# Designing a minibinder against bacterial S-adenosylmethionine decarboxylase proenzyme

Target sequence: METKGVHFILELSGCDPDIINNLEQVRKILTEAAIRANAEILQVVFHKFSPQGISGVVVISESHLSVHTWPEHSYAALDIYTCGLDTKPQKACEYIINSFRAKDVFITTLSRGEFENGLYKHKLSQKEVHKGEDKIEKLDVVS

Starting binder sequence: SRKLTEKEAFEYYSYYALGIFLAAIYFLERANTKEDKRLVLEVFKLLNKMFDAIDKGDWKRFKKLAKEAIEILKELERRQ

Predicted structure:
Amino acid sequence: METKGVHFILELSGCDPDIINNLEQVRKILTEAAIRANAEILQVVFHKFSPQGISGVVVISESHLSVHTWPEHSYAALDIYTCGLDTKPQKACEYIINSFRAKDVFITTLSRGEFENGLYKHKLSQKEVHKGEDKIEKLDVVS
Amino acid sequence: SRKLTEKEAFEYYSYYALGIFLAAIYFLERANTKEDKRLVLEVFKLLNKMFDAIDKGDWKRFKKLAKEAIEILKELERRQ
């Protein structure tokens, strides 16, 4: 079993509150994101809380995609963790960011499971993308 | 006798199931064998049924499903 993986931790701000409070849409978006990441889906579990907000996971062969939404804050928190050489987790990130219509994105990327000098280690990098300050054509594109 | 309202029960059992959900993710990330992965997937199948029971207000069914899921989580803990 491969130990190396990529873990994306996303903070999405300025999301469309109607989209991120819609159980069917959120489930569909994360499921499609997993497909775009070239991941094999094993289970899908989503729940809408009262009065609002959704938690869910798409379980894949090599870990998962998870989401928690706060429609009242136009905010979603995601974890996208994939292992293996054939997955494309960046495509999942891009699809979710666009589909939630996020205006601002904070991304932490973790390269995990690297074995060096008797220790398993990770490396991280962080990135901010501020689509809400840009022209309209940039609202539909992540890269 | 003080019973939970339907709204209170929905909220209580939603957060109870969220705890099981988060534990299942913990074990999913640490599943090293095919058997560990199979057990974790069974917990996610039970979670789907638990959320369906919550949506239908079927608290007896929820409690039975939660007990089953917790037993699997205990087995996963023992296997670490």
């Amino acid at each position: 079993m491969e130990t190396k993986g990529v873990h994306f931790i996303l903070e999405l701000s300025g999301c469309d509150p109607d989209i991120i409070n819609n159980l069917e849409q959120v489930r569909k978006i994360l499921t499609e994101a997993a497909i775009r990441a070239n991941a094999e889906i094993l289970q899908v579990v989503f729940h809408k809380f009262s009065p609002q907000g959704i938690s869910g996971v798409v379980v894949i062969s090599e870990s998962h995609l998870s989401v928690h939404t706060w429609p009242e804050h136009s905010y979603a928190a995601l974890d996208i963790y994939t292992c293996g050489l054939d997955t494309k987790p960046q495509k999942a990130c891009e699809y979710i960011i666009n589909s939630f219509r996020a205006k601002d994105v904070f991304i932490t990327t973790l390269s995990r499971g690297e074995f060096e000098n008797g220790l398993y280690k990770h490396k991280l990098s962080q990135k901010e993308v501020h689509k809400g300050e840009d022209k309209i054509e940039k609202l539909d594109v992540v890269s | 006798s003080r019973k939970l309202t339907e709204k209170e029960a929905f909220e209580y059992y939603s957060y109870y199931a969220l705890g099981i959900f988060l534990a299942a993710i913990y074990f999913l990330e640490r599943a090293n064998t095919k058997e560990d992965k199979r057990l974790v997937l069974e917990v996610f199948k039970l979670l789907n049924k638990m959320f369906d029971a919550i949506d239908k207000g079927d608290w007896k069914r929820f409690k039975k499903l939660a007990k089953e899921a917790i037993e699997i989580l205990k087995e996963l803990e023992r296997r670490q």

All structures and binding effects described here are predicted by computation, not measured in a laboratory.

## Along the target's Leu42 to Ser50 stretch

The first design carries Asn48→Thr in the binder's second helix, where Asn48 hydrogen bonds to the backbone of target Val44 and rests against Val45. It scores far below its parent, the starting sequence, and has no reliable bound structure. Threonine is probably too short to make the same backbone bond.

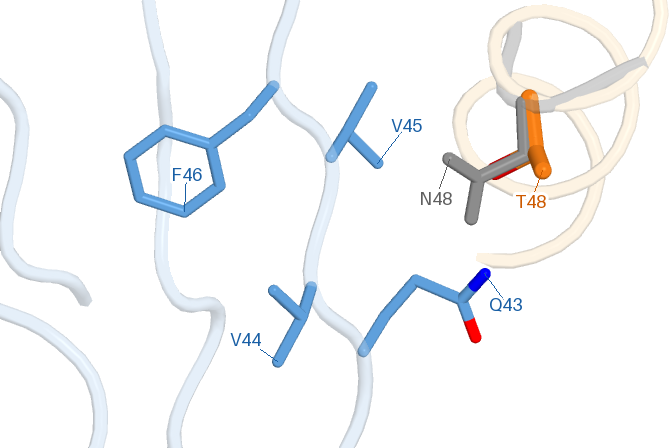
Asn48→Thr beside target Gln43, Val44, Val45 and Phe46, with the old side chain gray, the new one orange and target residues blue. Only one of the repeated predictions is pictured each time, with dashes for its possible hydrogen bonds; the text counts only contacts that most of the models share.

Phe51→Leu alters a ring one turn along, which lies against target Val45 and His47. The replacement is predicted to weaken binding greatly. Leucine keeps His47 but loses Val45, suggesting that it cannot span both. Elsewhere, binder Ile25 meets target Val57, and binder Glu29 comes near the like charge of target Asp79.

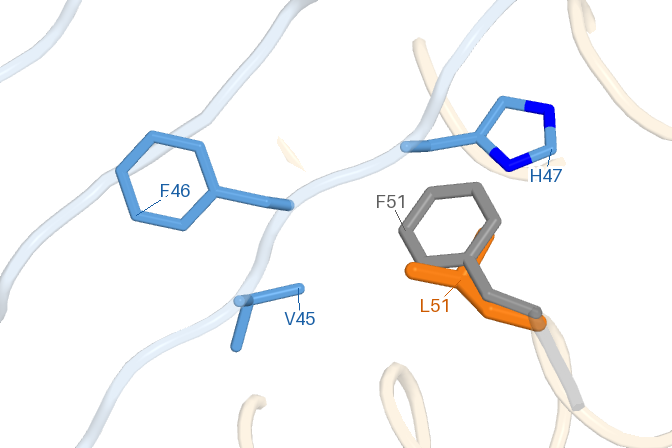
Phe51→Leu with target Val45, Phe46 and His47.

In the first helix, Phe10→Ile replaces a ring that touches target His47, Phe49 and Ser50. This is computed to be highly unfavorable, and the binder's placement becomes uncertain. Isoleucine is also hydrophobic, so the ring's broad, flat shape may be what counts.

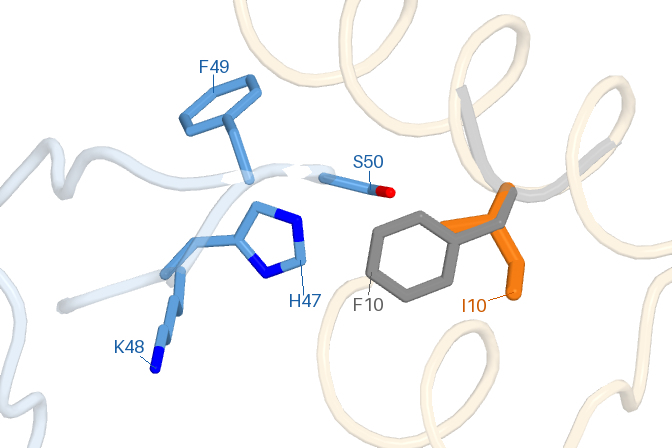
Phe10→Ile, laid onto the parent's pose, with target His47, Lys48, Phe49 and Ser50.

## Across the target's sheet and its flanking loops

Glu11→Thr/Leu41→Asn/Phe44→Ile involves both helices. Glu11 grazes target Ser50, Leu41 meets target Leu42, and Phe44 covers target Gln43, Val45, Val57 and Val59. The design scores far below the parent and yields no dependable complex. Reduced cover of the hydrophobic sheet is a plausible cause, though no single replacement can be blamed.

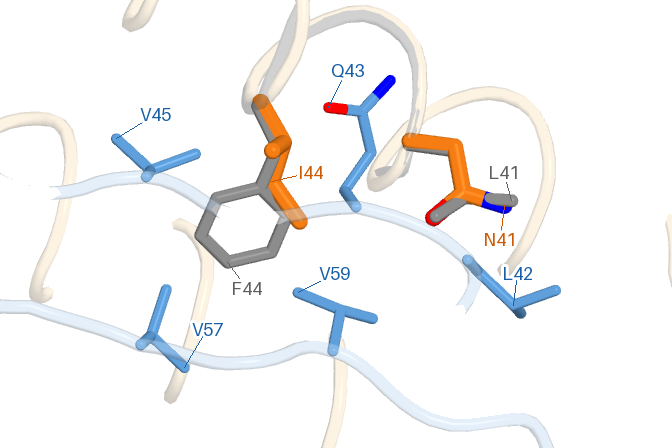
Phe44→Ile and Leu41→Asn, laid onto the parent's pose, with target Leu42, Gln43, Val45, Val57 and Val59.

In Tyr15→Ile/Ala31→Phe/Phe51→Asn, the old tyrosine leans on target Phe49, the loop alanine brushes target Met1, and the phenylalanine bridges target Val45 and His47. Together they are predicted to weaken binding sharply. No clear binding mode emerges, perhaps because two aromatic contacts go at once.

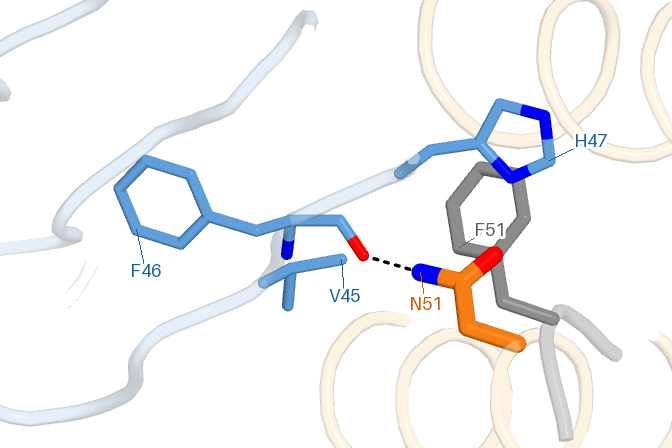
Phe51→Asn with target Val45, Phe46 and His47.

Phe10→Thr/Leu28→Gln/Glu29→His changes both ends of the first helix. Phe10 sits on target His47, Phe49 and Ser50, Leu28 on target Val59 and His64, and Glu29 on target His64 and Tyr81. The set is computed to be very unfavorable, and its contacts cannot be assigned. Making two hydrophobic contact residues polar may loosen both ends.

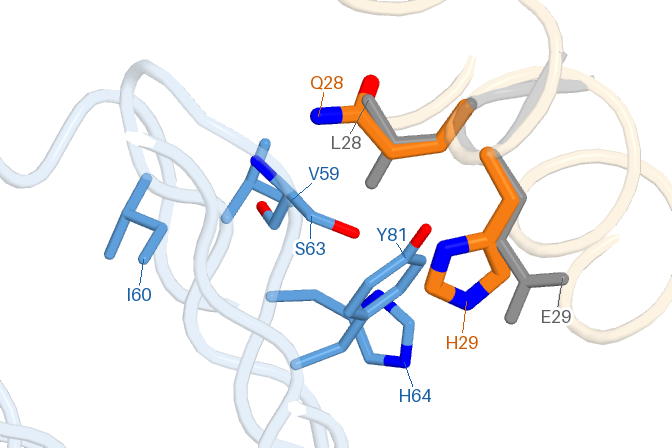
Glu29→His and Leu28→Gln, laid onto the parent's pose, with target Val59, Ile60, Ser63, His64 and Tyr81.

Next comes Ala31→Glu/Leu41→Asp/Phe51→Tyr, at positions that respectively skim target Met1, touch Leu42, and span Val45 and His47. It scores far below the parent, without a trustworthy pose. A charge beside target Leu42 could be costly, while the effect of the tyrosine hydroxyl cannot be separated out.

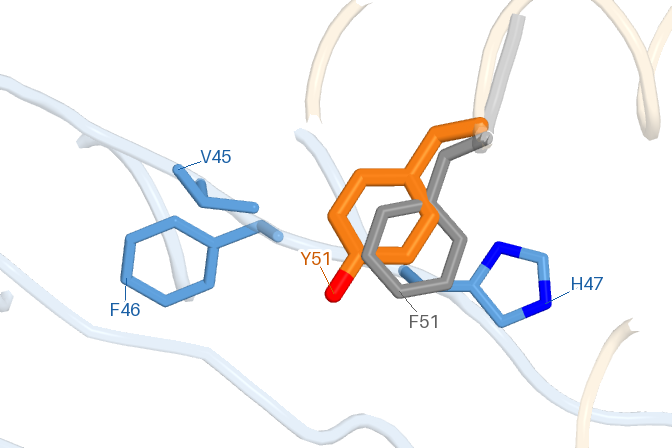
Phe51→Tyr, laid onto the parent's pose, with target Val45, Phe46 and His47.

Ser14→Ile/Leu28→Gln/Lys37→Thr alters polar and nonpolar contacts. Ser14 hydrogen bonds to target His47 and touches Phe49, Leu28 meets target Val59 and His64, and Lys37 bonds to the backbone of target Ser61. The combination is predicted to weaken binding greatly and leaves the complex poorly defined. Lost hydrogen bonds and poorer packing may both contribute.

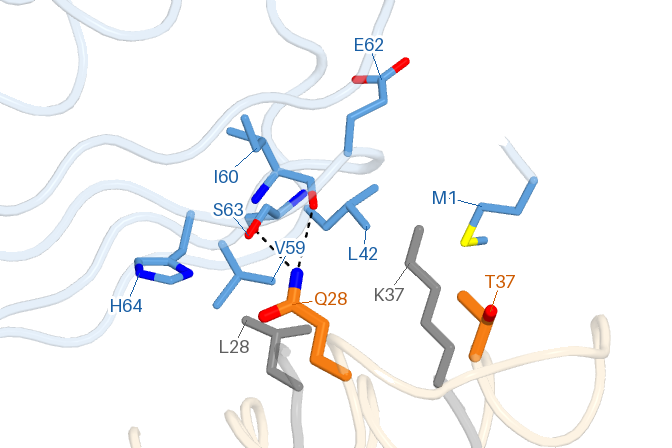
Leu28→Gln and Lys37→Thr with target Met1, Leu42, Val59, Ile60, Glu62, Ser63 and His64.

Leu28→Met puts a different hydrophobic side chain where leucine touches target Val59 and His64. This design scores below the parent. Methionine retains both neighbors and adds target Ser63, so the contacts do not explain the decline.

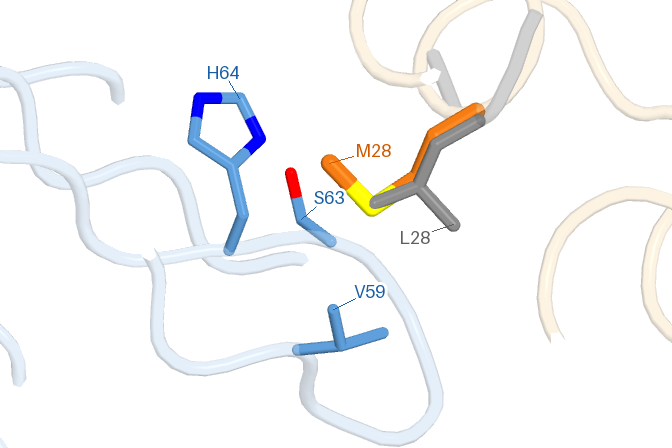
Leu28→Met with target Val59, Ser63 and His64.

Phe10→Gln/Tyr15→Arg/Asn48→Glu replaces two rings that touch target Phe49, along with the amide bonded to target Val44. The result is computed to be strongly unfavorable, with no credible docked arrangement. The aromatic packing may be missed, and glutamate cannot donate a hydrogen bond as asparagine can.

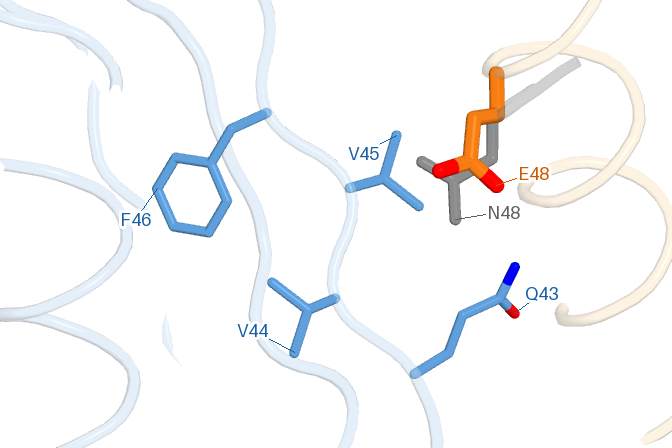
Asn48→Glu with target Gln43, Val44, Val45 and Phe46.

## The rim of the interface

Glu11→Arg reverses the charge of a residue that only just reaches target Ser50. It is predicted to weaken binding. Arginine makes the same glancing contact, while binder Glu29 approaches target Asp79. That repulsion might contribute, but nothing at position 11 itself accounts for the result.

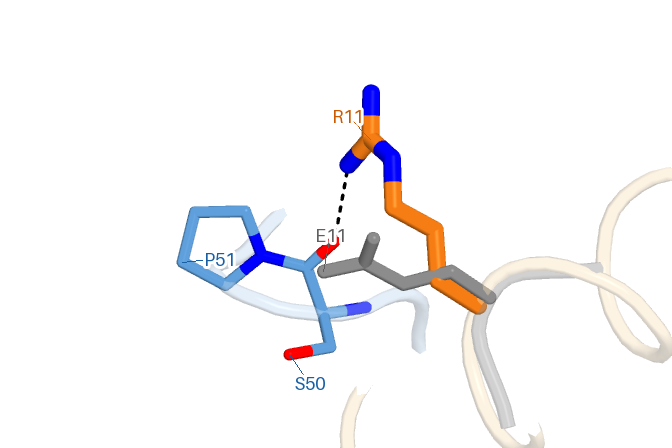
Glu11→Arg with target Ser50 and Pro51.

Glu29→Val removes the acidic side chain lying against target His64 and Tyr81. The design scores far below the parent and cannot be placed reliably. A branched, nonpolar residue may be a poor partner for these polar rings.

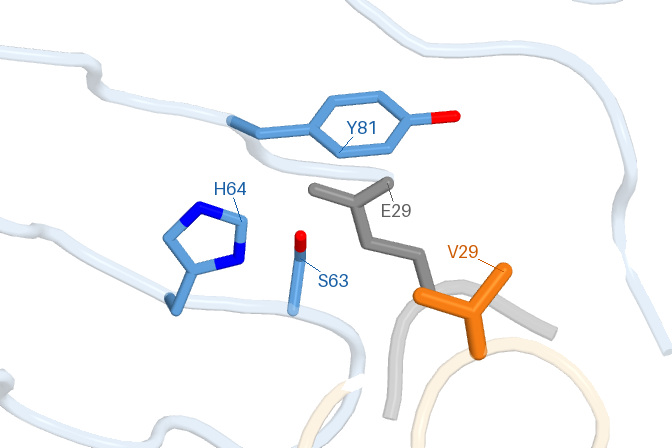
Glu29→Val with target Ser63, His64 and Tyr81.

Asn48→Arg returns to the residue that bonds to the backbone of target Val44 and touches Val45. It is computed to be highly unfavorable, and the bound geometry is uncertain. Arginine and threonine can both donate hydrogen bonds, so the site seems to depend on asparagine's particular length and shape.

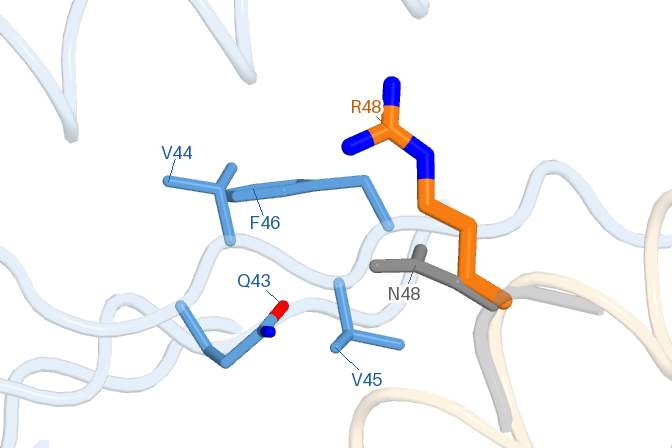
Asn48→Arg, laid onto the parent's pose, with target Gln43, Val44, Val45 and Phe46.

## Around target Phe49

Leu18→Asn exchanges a leucine pressed against target Phe49 for a polar residue of similar size. This is predicted to weaken binding severely, and no convincing complex results. The target's ring probably prefers a nonpolar neighbor here.

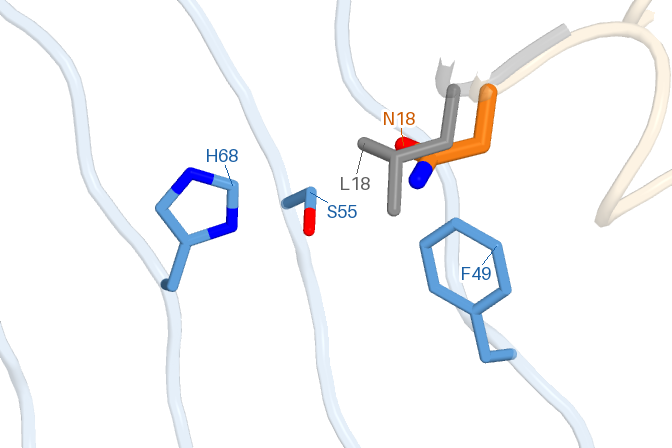
Leu18→Asn with target Phe49, Ser55 and His68.

Tyr15→Phe takes the hydroxyl off another partner of target Phe49. The design scores below the parent, which is still the starting sequence. The ring contact survives, and binder Glu29 again sits near target Asp79. The contacts show no direct role for the hydroxyl.

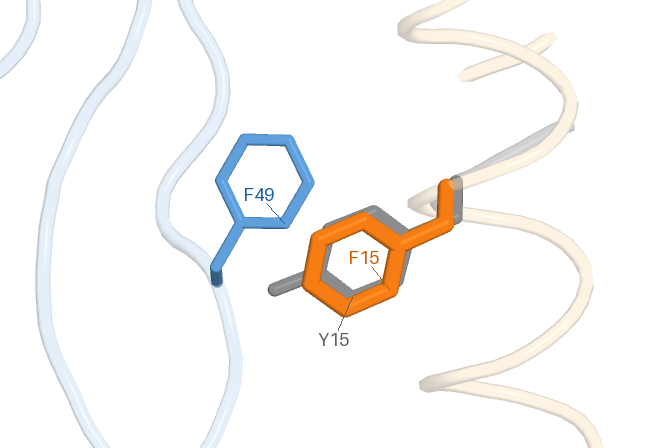
Tyr15→Phe with target Phe49.

## From the central valines to target His64

Phe21→Met acts in the middle of the first helix, where the ring lies over target Val45, Gly56 and Val57. The design scores above the parent and takes its place. Methionine touches target Val45, Ser55 and Val57, and binder Ile25 gains contact with target Val57. A flexible side chain may let the helix settle more comfortably on the sheet.

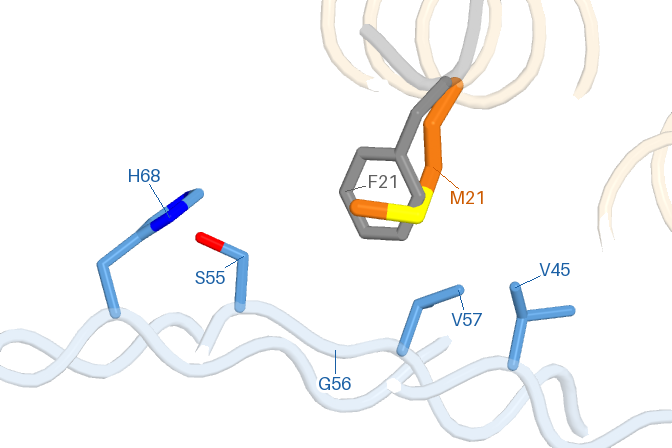
Phe21→Met with target Val45, Ser55, Gly56, Val57 and His68.

Met21→Ile/Glu29→Arg/Phe44→Tyr builds on this parent. Here Met21 touches target Val45, Ser55 and Val57, Glu29 touches target His64, and Phe44 covers target Gln43, Val45, Val57 and Val59. The trio is computed to be very unfavorable and gives no well-defined pose. Branching at 21, a long cation at 29 or a hydroxyl among the valines could each be responsible.

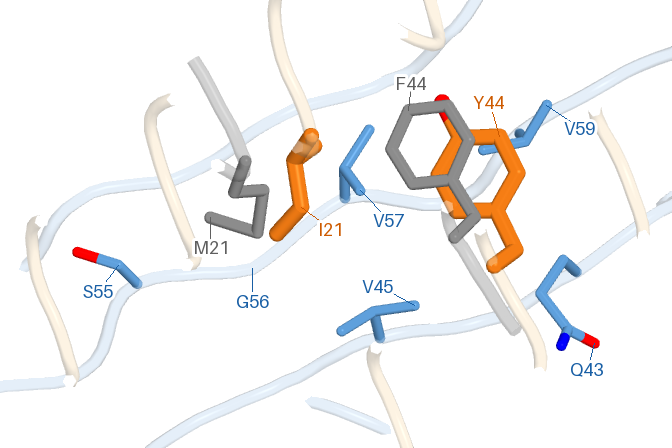
Phe44→Tyr and Met21→Ile with target Gln43, Val45, Ser55, Gly56, Val57 and Val59.

Leu18→Ala/Leu22→Ile/Phe44→Met keeps all three positions nonpolar. Leu18 meets target Phe49, Leu22 grazes target His68, and Phe44 covers target Gln43 and the valines. The design scores far below the parent. Ala18 and Met44 keep the same partners, Ile22 has no lasting contact, and binder Leu41 gains target Val59. These shifts explain little, although alanine and methionine may fill the space less completely.

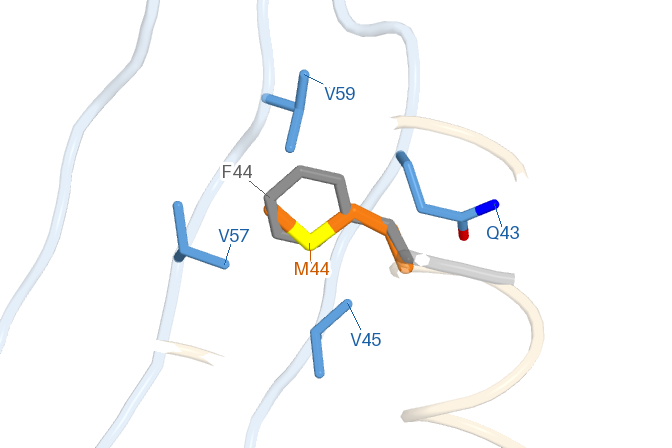
Phe44→Met with target Gln43, Val45, Val57 and Val59.

Leu4→Met/Lys7→Glu/Glu29→Asp changes two residues that make no consistent target contact and shortens the acid resting on target His64. The combination is predicted to strengthen binding, and all three replacements are kept. Asp29 hydrogen bonds to target Ser63 and His64 and lies against Tyr81. A better placed carboxylate is a plausible reason, but no design separates it from the other two replacements.

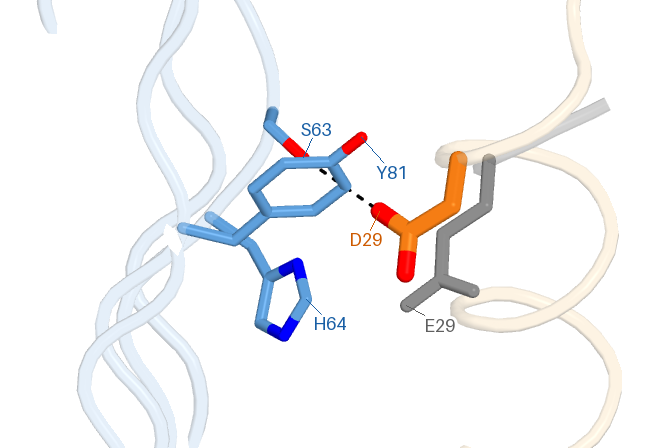
Glu29→Asp with target Ser63, His64 and Tyr81.

## The whole interface

The best design carries Leu4→Met/Lys7→Glu/Phe21→Met/Glu29→Asp. It scores far above the start, and its interface is modelled with confidence.

Final binder sequence: SRKMTEEEAFEYYSYYALGIMLAAIYFLDRANTKEDKRLVLEVFKLLNKMFDAIDKGDWKRFKKLAKEAIEILKELERRQ

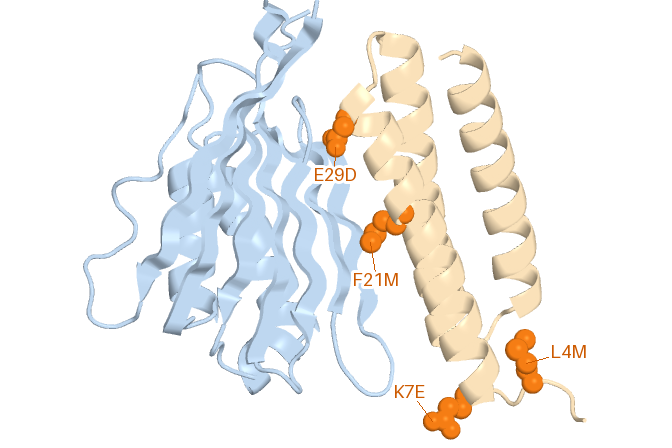
The final complex, with the target pale blue, the binder pale orange and side chains that differ from the start as orange spheres.

The predictions favor a binder that covers the target's sheet with well-fitted hydrophobic side chains. Binder Phe44 spans the central valines, supported by a flexible Met21, Ile25 and Leu28, while Leu41 meets target Leu42 and the Phe51 ring bridges target Val45 and His47. Around target Phe49, they favor binder Phe10, Tyr15 and a nonpolar Leu18.

Short polar side chains supply the modelled hydrogen bonds: binder Ser14 to target His47, Asn48 to target Gln43 and the Val44 backbone, and Asp29 to target Ser63 and His64. Of these, Asn48 has the most direct support from single replacements.

The predictions argue against trading the binder's rings at 10 and 51 for aliphatic residues, making its hydrophobic face polar, replacing Asn48 with threonine or arginine, or putting valine at 29. Even conservative replacements at 15 and 28 are computed to be unfavorable, so keeping or adding a contact does not ensure a better design.